Nanobody variants against a ribonuclease P protein

The nanobody covers a mixed surface on the ribonuclease P protein component from Varibaculum: a helical stretch rich in charged and polar side chains, a hydrophobic patch on the strands, and a loop that offers both side chains and backbone to a partner.

Target sequence: MLPQANRLKKSADFSQVFRRGNSAGNQLMVVHHLPDQLGTAEPLVGFVVPKRNLPRAVDRNRIKRQLRALSAGRIQKFGSGSITVVRALGKAKNASYPQLGAALDQALARAQAKGKK

Starting nanobody: EVQLVESGGGLVQPGRSLTLSCAASGFTFSDYATGWYRQAPGKQRELVAAIFLRYTNYADSVKGRFTISRDNAKNSIYLQMNSLRPEDTALYYCARIKGYYSPLSDNYWGQGTQVTVSS

Folding the sequences together gives this model.
């Protein structure tokens, strides 16, 4: 379970991460990552599980829970003070938990490597 | 062209208050971290306060005394400085911040406004 201190909650804040963040994707998800802007210690992570990609609520709820759990176990990888949004794609419904974890690791690492635009 | 114009500096007595303003132009203001740095003679430029989205960060030396705020409609940030001390004397710069750990040369800077706290 992802602690409250690590949750990006406000939808307006997601838009800014989308506009300013470095992004990378795979078949399962797209990660948008903003490195530390303020020198805070806590990484913030938000999740977008769009109905267009995942029409069934049961799939959306399961994938969001899985991504929150995977992110909690990897919170140090996000980087101190960073702000990240993870957006699930339709094929995520068919992925195993380890596959989601590997996809998250890959997309996050790629986004982090791109540097500031 | 990115421009940051500070105002509000001056000479004040210890224990008094001062408000600095920074008007920003040439970029989408709400998309960037912005803030205040200061530089005393012979010292390195140091962060005072920064704001991004709804989040803020303050230098330990100013916590509880200084408050940063942002007005997106006016493309401006402000620094309310209360309980001023002689060690707050410095040239205060407004900045568009590349990233907290980025080199200071990556920031965009204003010209600075002098704050002097003296009896």

All structures and outcomes here come from computation, with no binding measured. Residues are numbered sequentially along each chain, without an antibody numbering scheme. Every edit is in the binder, and each trial is compared with the incumbent, the best design up to that point.

Trial 1. A50→Y + Y101→R, in CDR2 and CDR3, gives a predicted gain, and both edits carry forward. Y101 only rests against target D36, whereas arginine adds a salt bridge and a main-chain hydrogen bond to it, and also bonds to the backbone of target G39. Y50 reaches target Q37 and hydrogen-bonds to its backbone, where alanine has no lasting contact. Pairing the aspartate with a positive charge is an attractive explanation, but this trial cannot separate the edits.

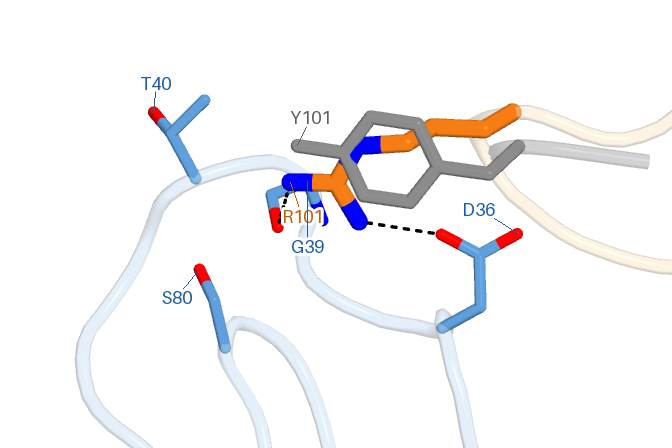
Y101→R, with the old side chain in gray, the new one in orange, and target D36, G39, T40 and S80 in blue. The close-ups each come from a single predicted structure, whose polar contacts are dashed; the description keeps to bonds found in a majority of the models.

Trial 2. D31→H + G99→K, in CDR1 and CDR3, is a predicted loss. In the incumbent, D31 forms a salt bridge with target R19, and G99 grazes target D36 and Q37. The variant cannot be placed reliably, so its contacts are unknown. Either removing the negative charge or crowding the loop with lysine could be responsible.

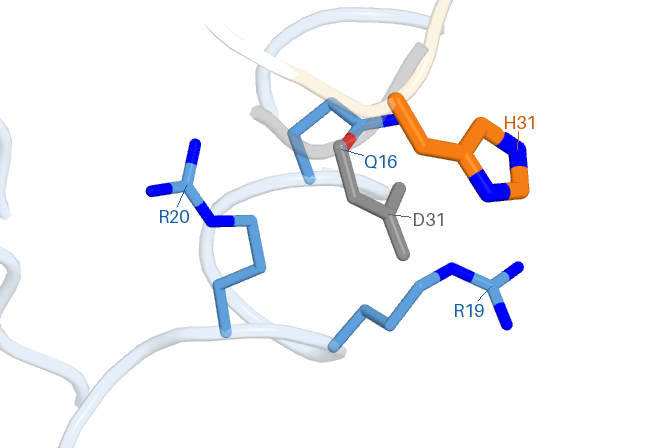
D31→H beside target Q16, R19 and R20.

Trial 3. S102→G in CDR3 brings a predicted gain and joins the incumbent. Serine and glycine both merely brush target D36, so local contacts do not explain it. Elsewhere, binder D31 and N57 gain hydrogen bonds to target Q16 and T40, respectively, and binder F52 trades target L34 and I83 for Q16. Glycine's backbone freedom may let the nanobody settle differently.

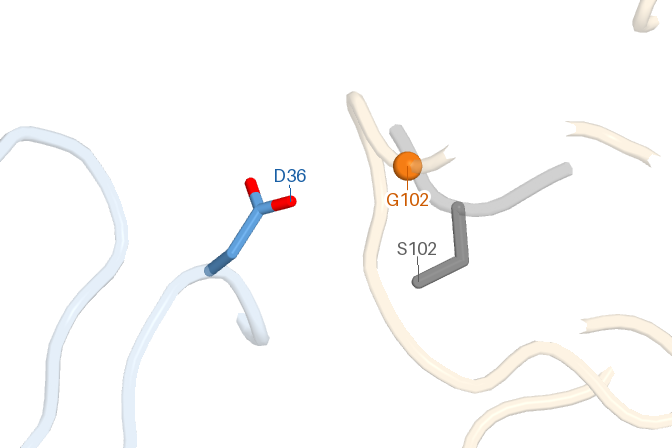
S102→G near target D36.

Trial 4. A33→L + Y50→A, in CDR1 and CDR2, yields a predicted gain and becomes the incumbent. Returning position 50 to alanine gives up its contacts with target Q37, but L33 now lies against that glutamine, which A33 hardly reaches. Binder Y100 also meets it, and F52 recovers target L34 and I83, although hydrogen bonds to target Q16 and T40 disappear. Covering the glutamine from position 33 may suit the neighbouring aromatics better, though neither edit is tested alone.

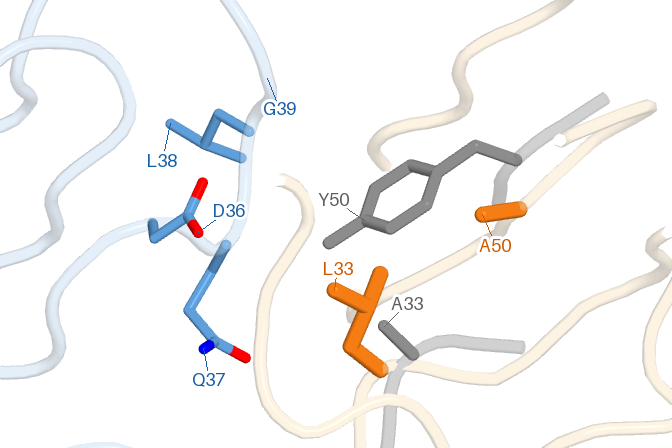
A33→L + Y50→A with target D36, Q37, L38 and G39.

Trial 5. S30→T + F52→L, in CDR1 and CDR2, produces a predicted loss. T30 gains a main-chain hydrogen bond to target Q16, which serine only skims. L52 keeps the ring's contact with target Q37 but loses L34 and I83. The smaller side chain probably leaves that hydrophobic patch poorly covered, although threonine may contribute to the loss.

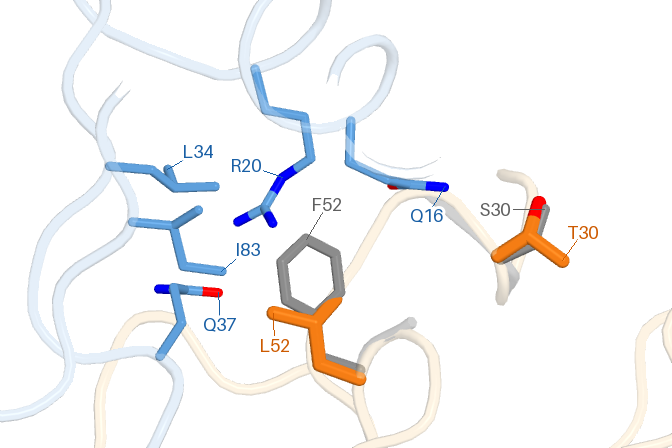
S30→T + F52→L with target Q16, R20, L34, Q37 and I83.

Trial 6. N57→R in CDR2 causes a large predicted loss. Asparagine scarcely meets target G39, while arginine presses against it and hydrogen-bonds to target T40. These added contacts do not account for the result. Confining a long, charged side chain here may cost more than it returns.

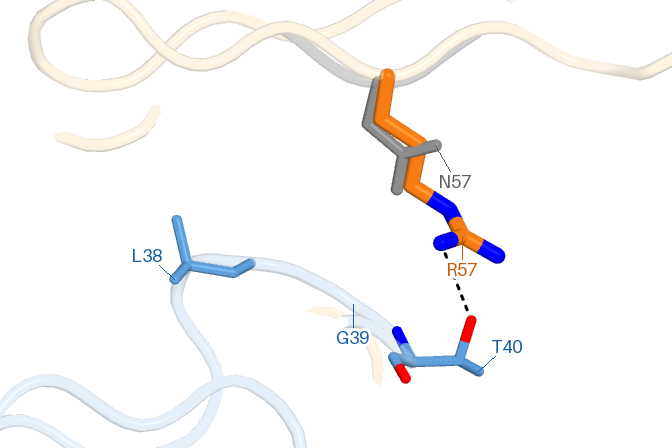
N57→R beside target L38, G39 and T40.

Trial 7. With R54→S + G99→S, in CDR2 and CDR3, the result is a predicted loss. R54 forms a salt bridge with target D13 while lying close to the like charge of target K10. S54 hydrogen-bonds to the lysine but gives up the bridge. S99 sits more closely against target D36, and binder D31 and Y55 gain hydrogen bonds. The salt bridge may outweigh all this, or position 99 may need glycine.

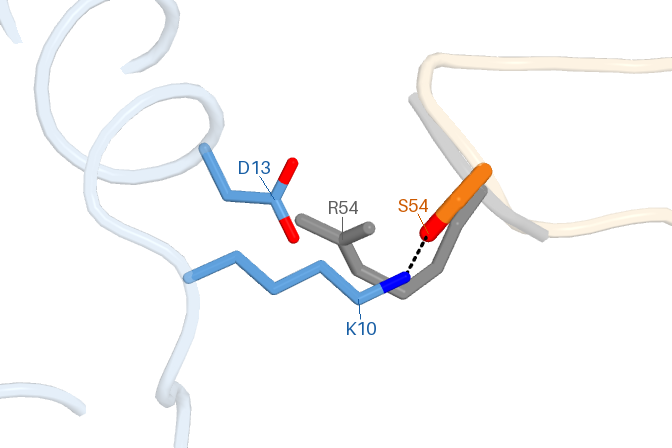
R54→S with target K10 and D13.

Trial 8. Y100→H + R101→G, both in CDR3, leads to a large predicted loss. Histidine preserves tyrosine's packing along target D36 to G39 and even adds hydrogen bonds to the loop's backbone. Glycine keeps only a main-chain bond to target D36, losing arginine's salt bridge and its bonds to the backbone of target G39 and S80. Removing arginine looks the likelier cause, though it is not isolated.

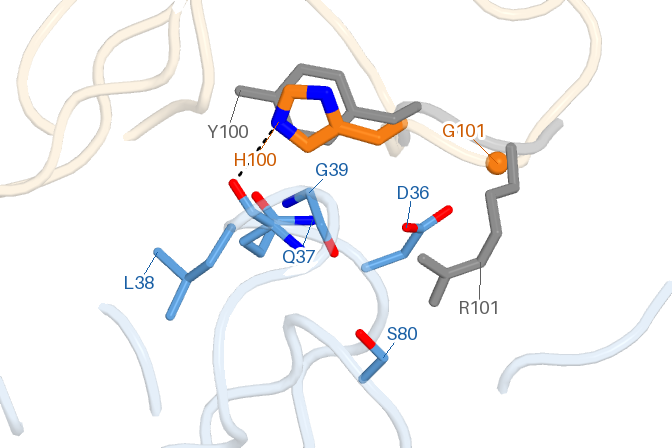
Y100→H + R101→G with target D36, Q37, L38, G39 and S80.

Trial 9. D31→E + L53→Y, in CDR1 and CDR2, comes out as a large predicted loss. Glutamate retains the charge yet loses the salt bridge to target R19, suggesting that length matters. Y53 keeps leucine's contacts with target D13 and Q16 and adds packing and a hydrogen bond at target A12, while binder F52 leaves target L34. The bulkier residue may disturb the adjacent fit.

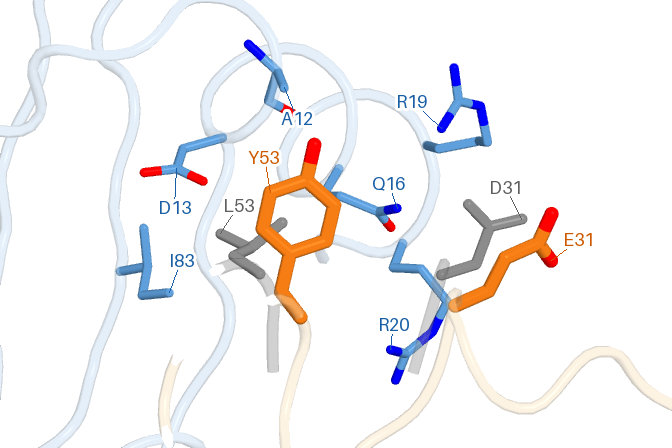
D31→E + L53→Y among target A12, D13, Q16, R19, R20 and I83.

Trial 10. For Y55→R + G99→S, in CDR2 and CDR3, the predicted loss is large. Tyrosine lies against target L38 and L44, whereas arginine retains only L44 and brings a charge to a nonpolar site, a plausible mismatch. S99 again meets target D36. Binder L53 and Y100 pick up contacts, but R101 loses its bond to the backbone of target G39.

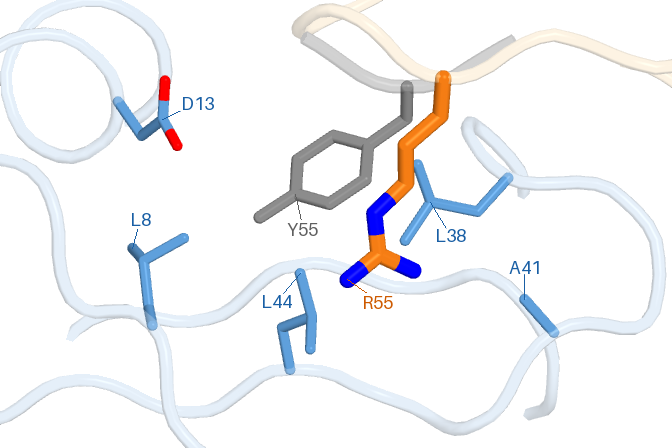
Y55→R with target L8, D13, L38, A41 and L44.

Trial 11. Y55→H + G99→V also gives a large predicted loss. No dependable arrangement of the complex emerges, so there are no new contacts to inspect. Histidine is smaller and more polar than the tyrosine covering target L38 and L44, and branched valine could restrict CDR3 near target D36. Either might matter.

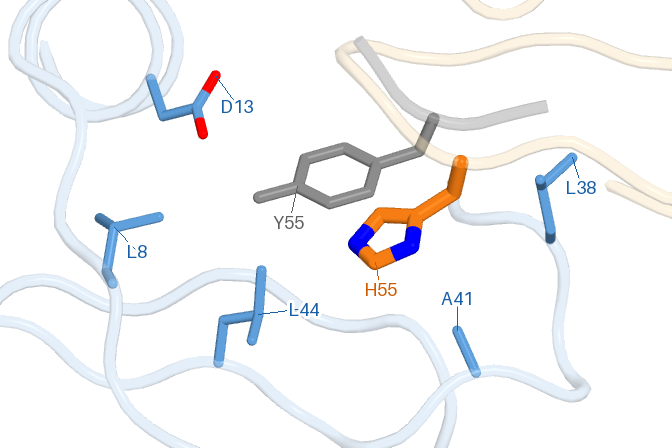
Y55→H with target L8, D13, L38, A41 and L44.

Trial 12. K98→E in CDR3 registers a predicted loss. The main chain of K98 hydrogen-bonds to target Q37, while E98 makes only a glancing contact. Since glutamate has the same backbone atoms, the charge reversal presumably acts indirectly, perhaps by shifting CDR3 near the acidic target D36.

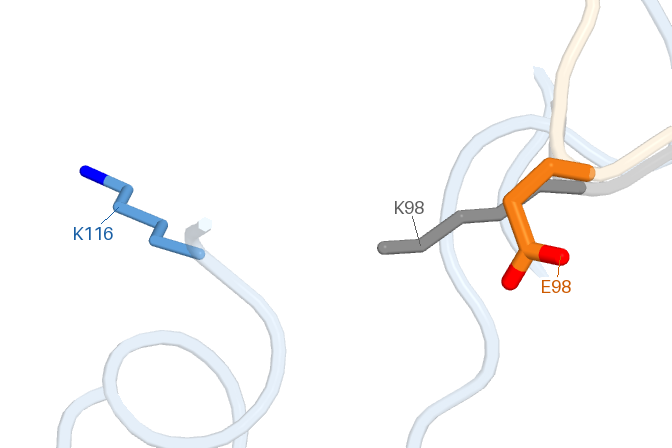
K98→E shown with target K116.

Trial 13. S30→Y + Y100→K, in CDR1 and CDR3, results in a large predicted loss. In the incumbent, S30 lightly touches target Q16, and Y100 spreads across target D36 to G39. The variant's placement is too uncertain to interpret. Lysine may be a poor substitute for a broad ring, although added bulk at position 30 could also hurt.

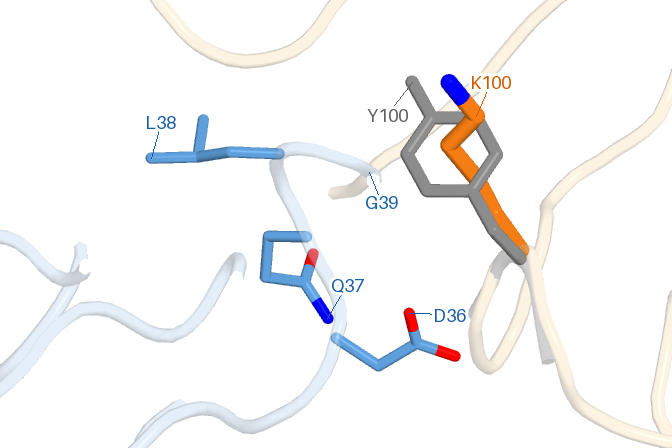
Y100→K beside target D36, Q37, L38 and G39.

Trial 14. D31→Y + Y55→P, in CDR1 and CDR2, incurs a large predicted loss. The edits remove both the acid that pairs with target R19 and the ring that covers target L38 and L44, and proline may also distort CDR2. Without a trustworthy model of this complex, these explanations remain inferences.

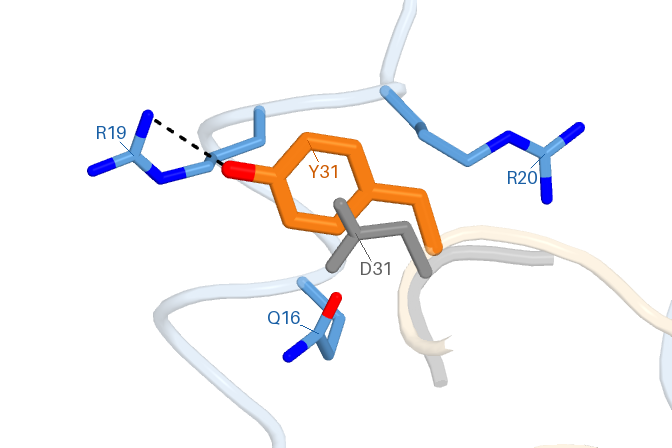
D31→Y near target Q16, R19 and R20.

Trial 15. Y55→L alone, in CDR2, is a large predicted loss. Like tyrosine, leucine contacts target L38 and L44, so the identity of its partners does not explain the drop. Hydrophobicity is apparently insufficient here, and the ring's shape, reach or hydroxyl may be needed. That would also fit the losses in variants carrying arginine, histidine or proline at this position.

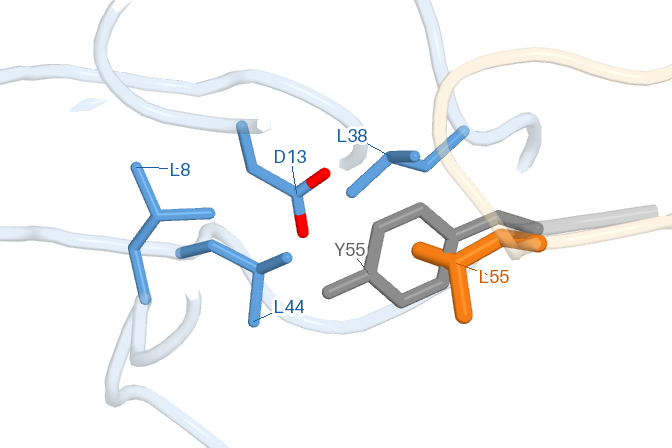
Y55→L with target L8, D13, L38 and L44.

Trial 16. D31→L + Y32→W, both in CDR1, leaves the prediction essentially unchanged, and the incumbent stays. L31 loses the salt bridge but lies against target Q16, R19 and R20, keeping its main-chain bond to R20. W32 rests on target R20 as tyrosine does. Packing may compensate for the charge pair, so an acid at position 31 seems dispensable, at least alongside tryptophan.

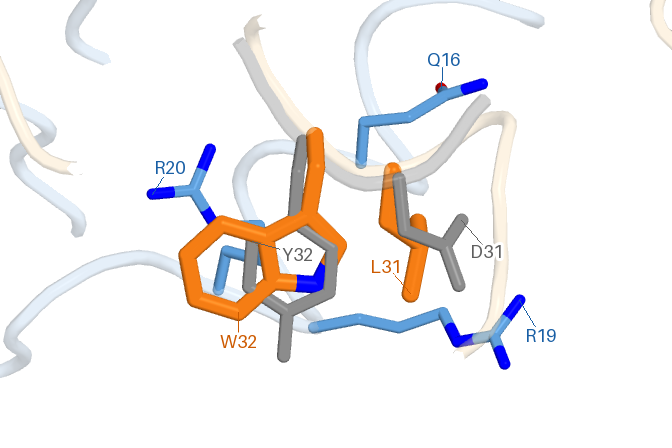
D31→L + Y32→W with target Q16, R19 and R20.

The best design overall is the one from trial 4, which differs from the start by A33→L + Y101→R + S102→G. It represents a large predicted gain over the start, with moderate confidence in the modelled interface.

Final nanobody: EVQLVESGGGLVQPGRSLTLSCAASGFTFSDYLTGWYRQAPGKQRELVAAIFLRYTNYADSVKGRFTISRDNAKNSIYLQMNSLRPEDTALYYCARIKGYRGPLSDNYWGQGTQVTVSS

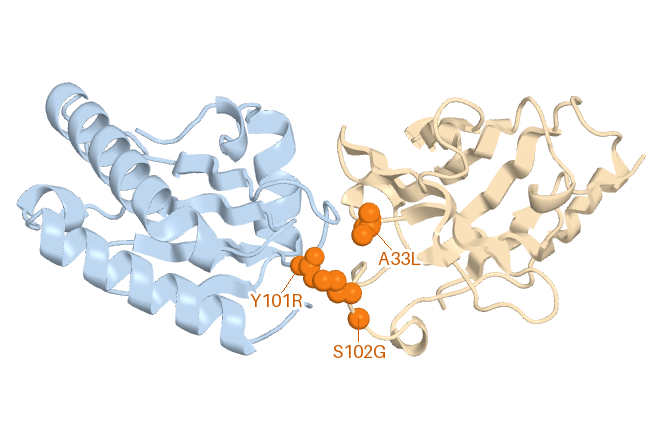
The whole final complex, with the target in pale blue, the binder in pale orange and side chains that differ from the start as orange spheres.

The predictions favor a binder that holds the target's D36 to G39 loop closely. In CDR3, that means arginine at 101 to pair with the aspartate, tyrosine at 100 along the loop, lysine rather than glutamate at 98, and glycine at 102. Leucine at 33, with alanine at 50, covers target Q37. Every variant replacing binder G99 fares worse, though always with another edit present.

On the target's hydrophobic patch, the predictions favor aromatic residues, most clearly binder Y55 and more tentatively F52. Along the helix, the best design keeps binder L53 and R54 against target D13, and binder D31 and Y32 against target R19 and R20, where leucine with tryptophan does about as well. The changes to avoid are shrinking the CDR2 aromatics, putting arginine at 57, and replacing the Y100 and R101 pair, even when the substitute offers new hydrogen bonds.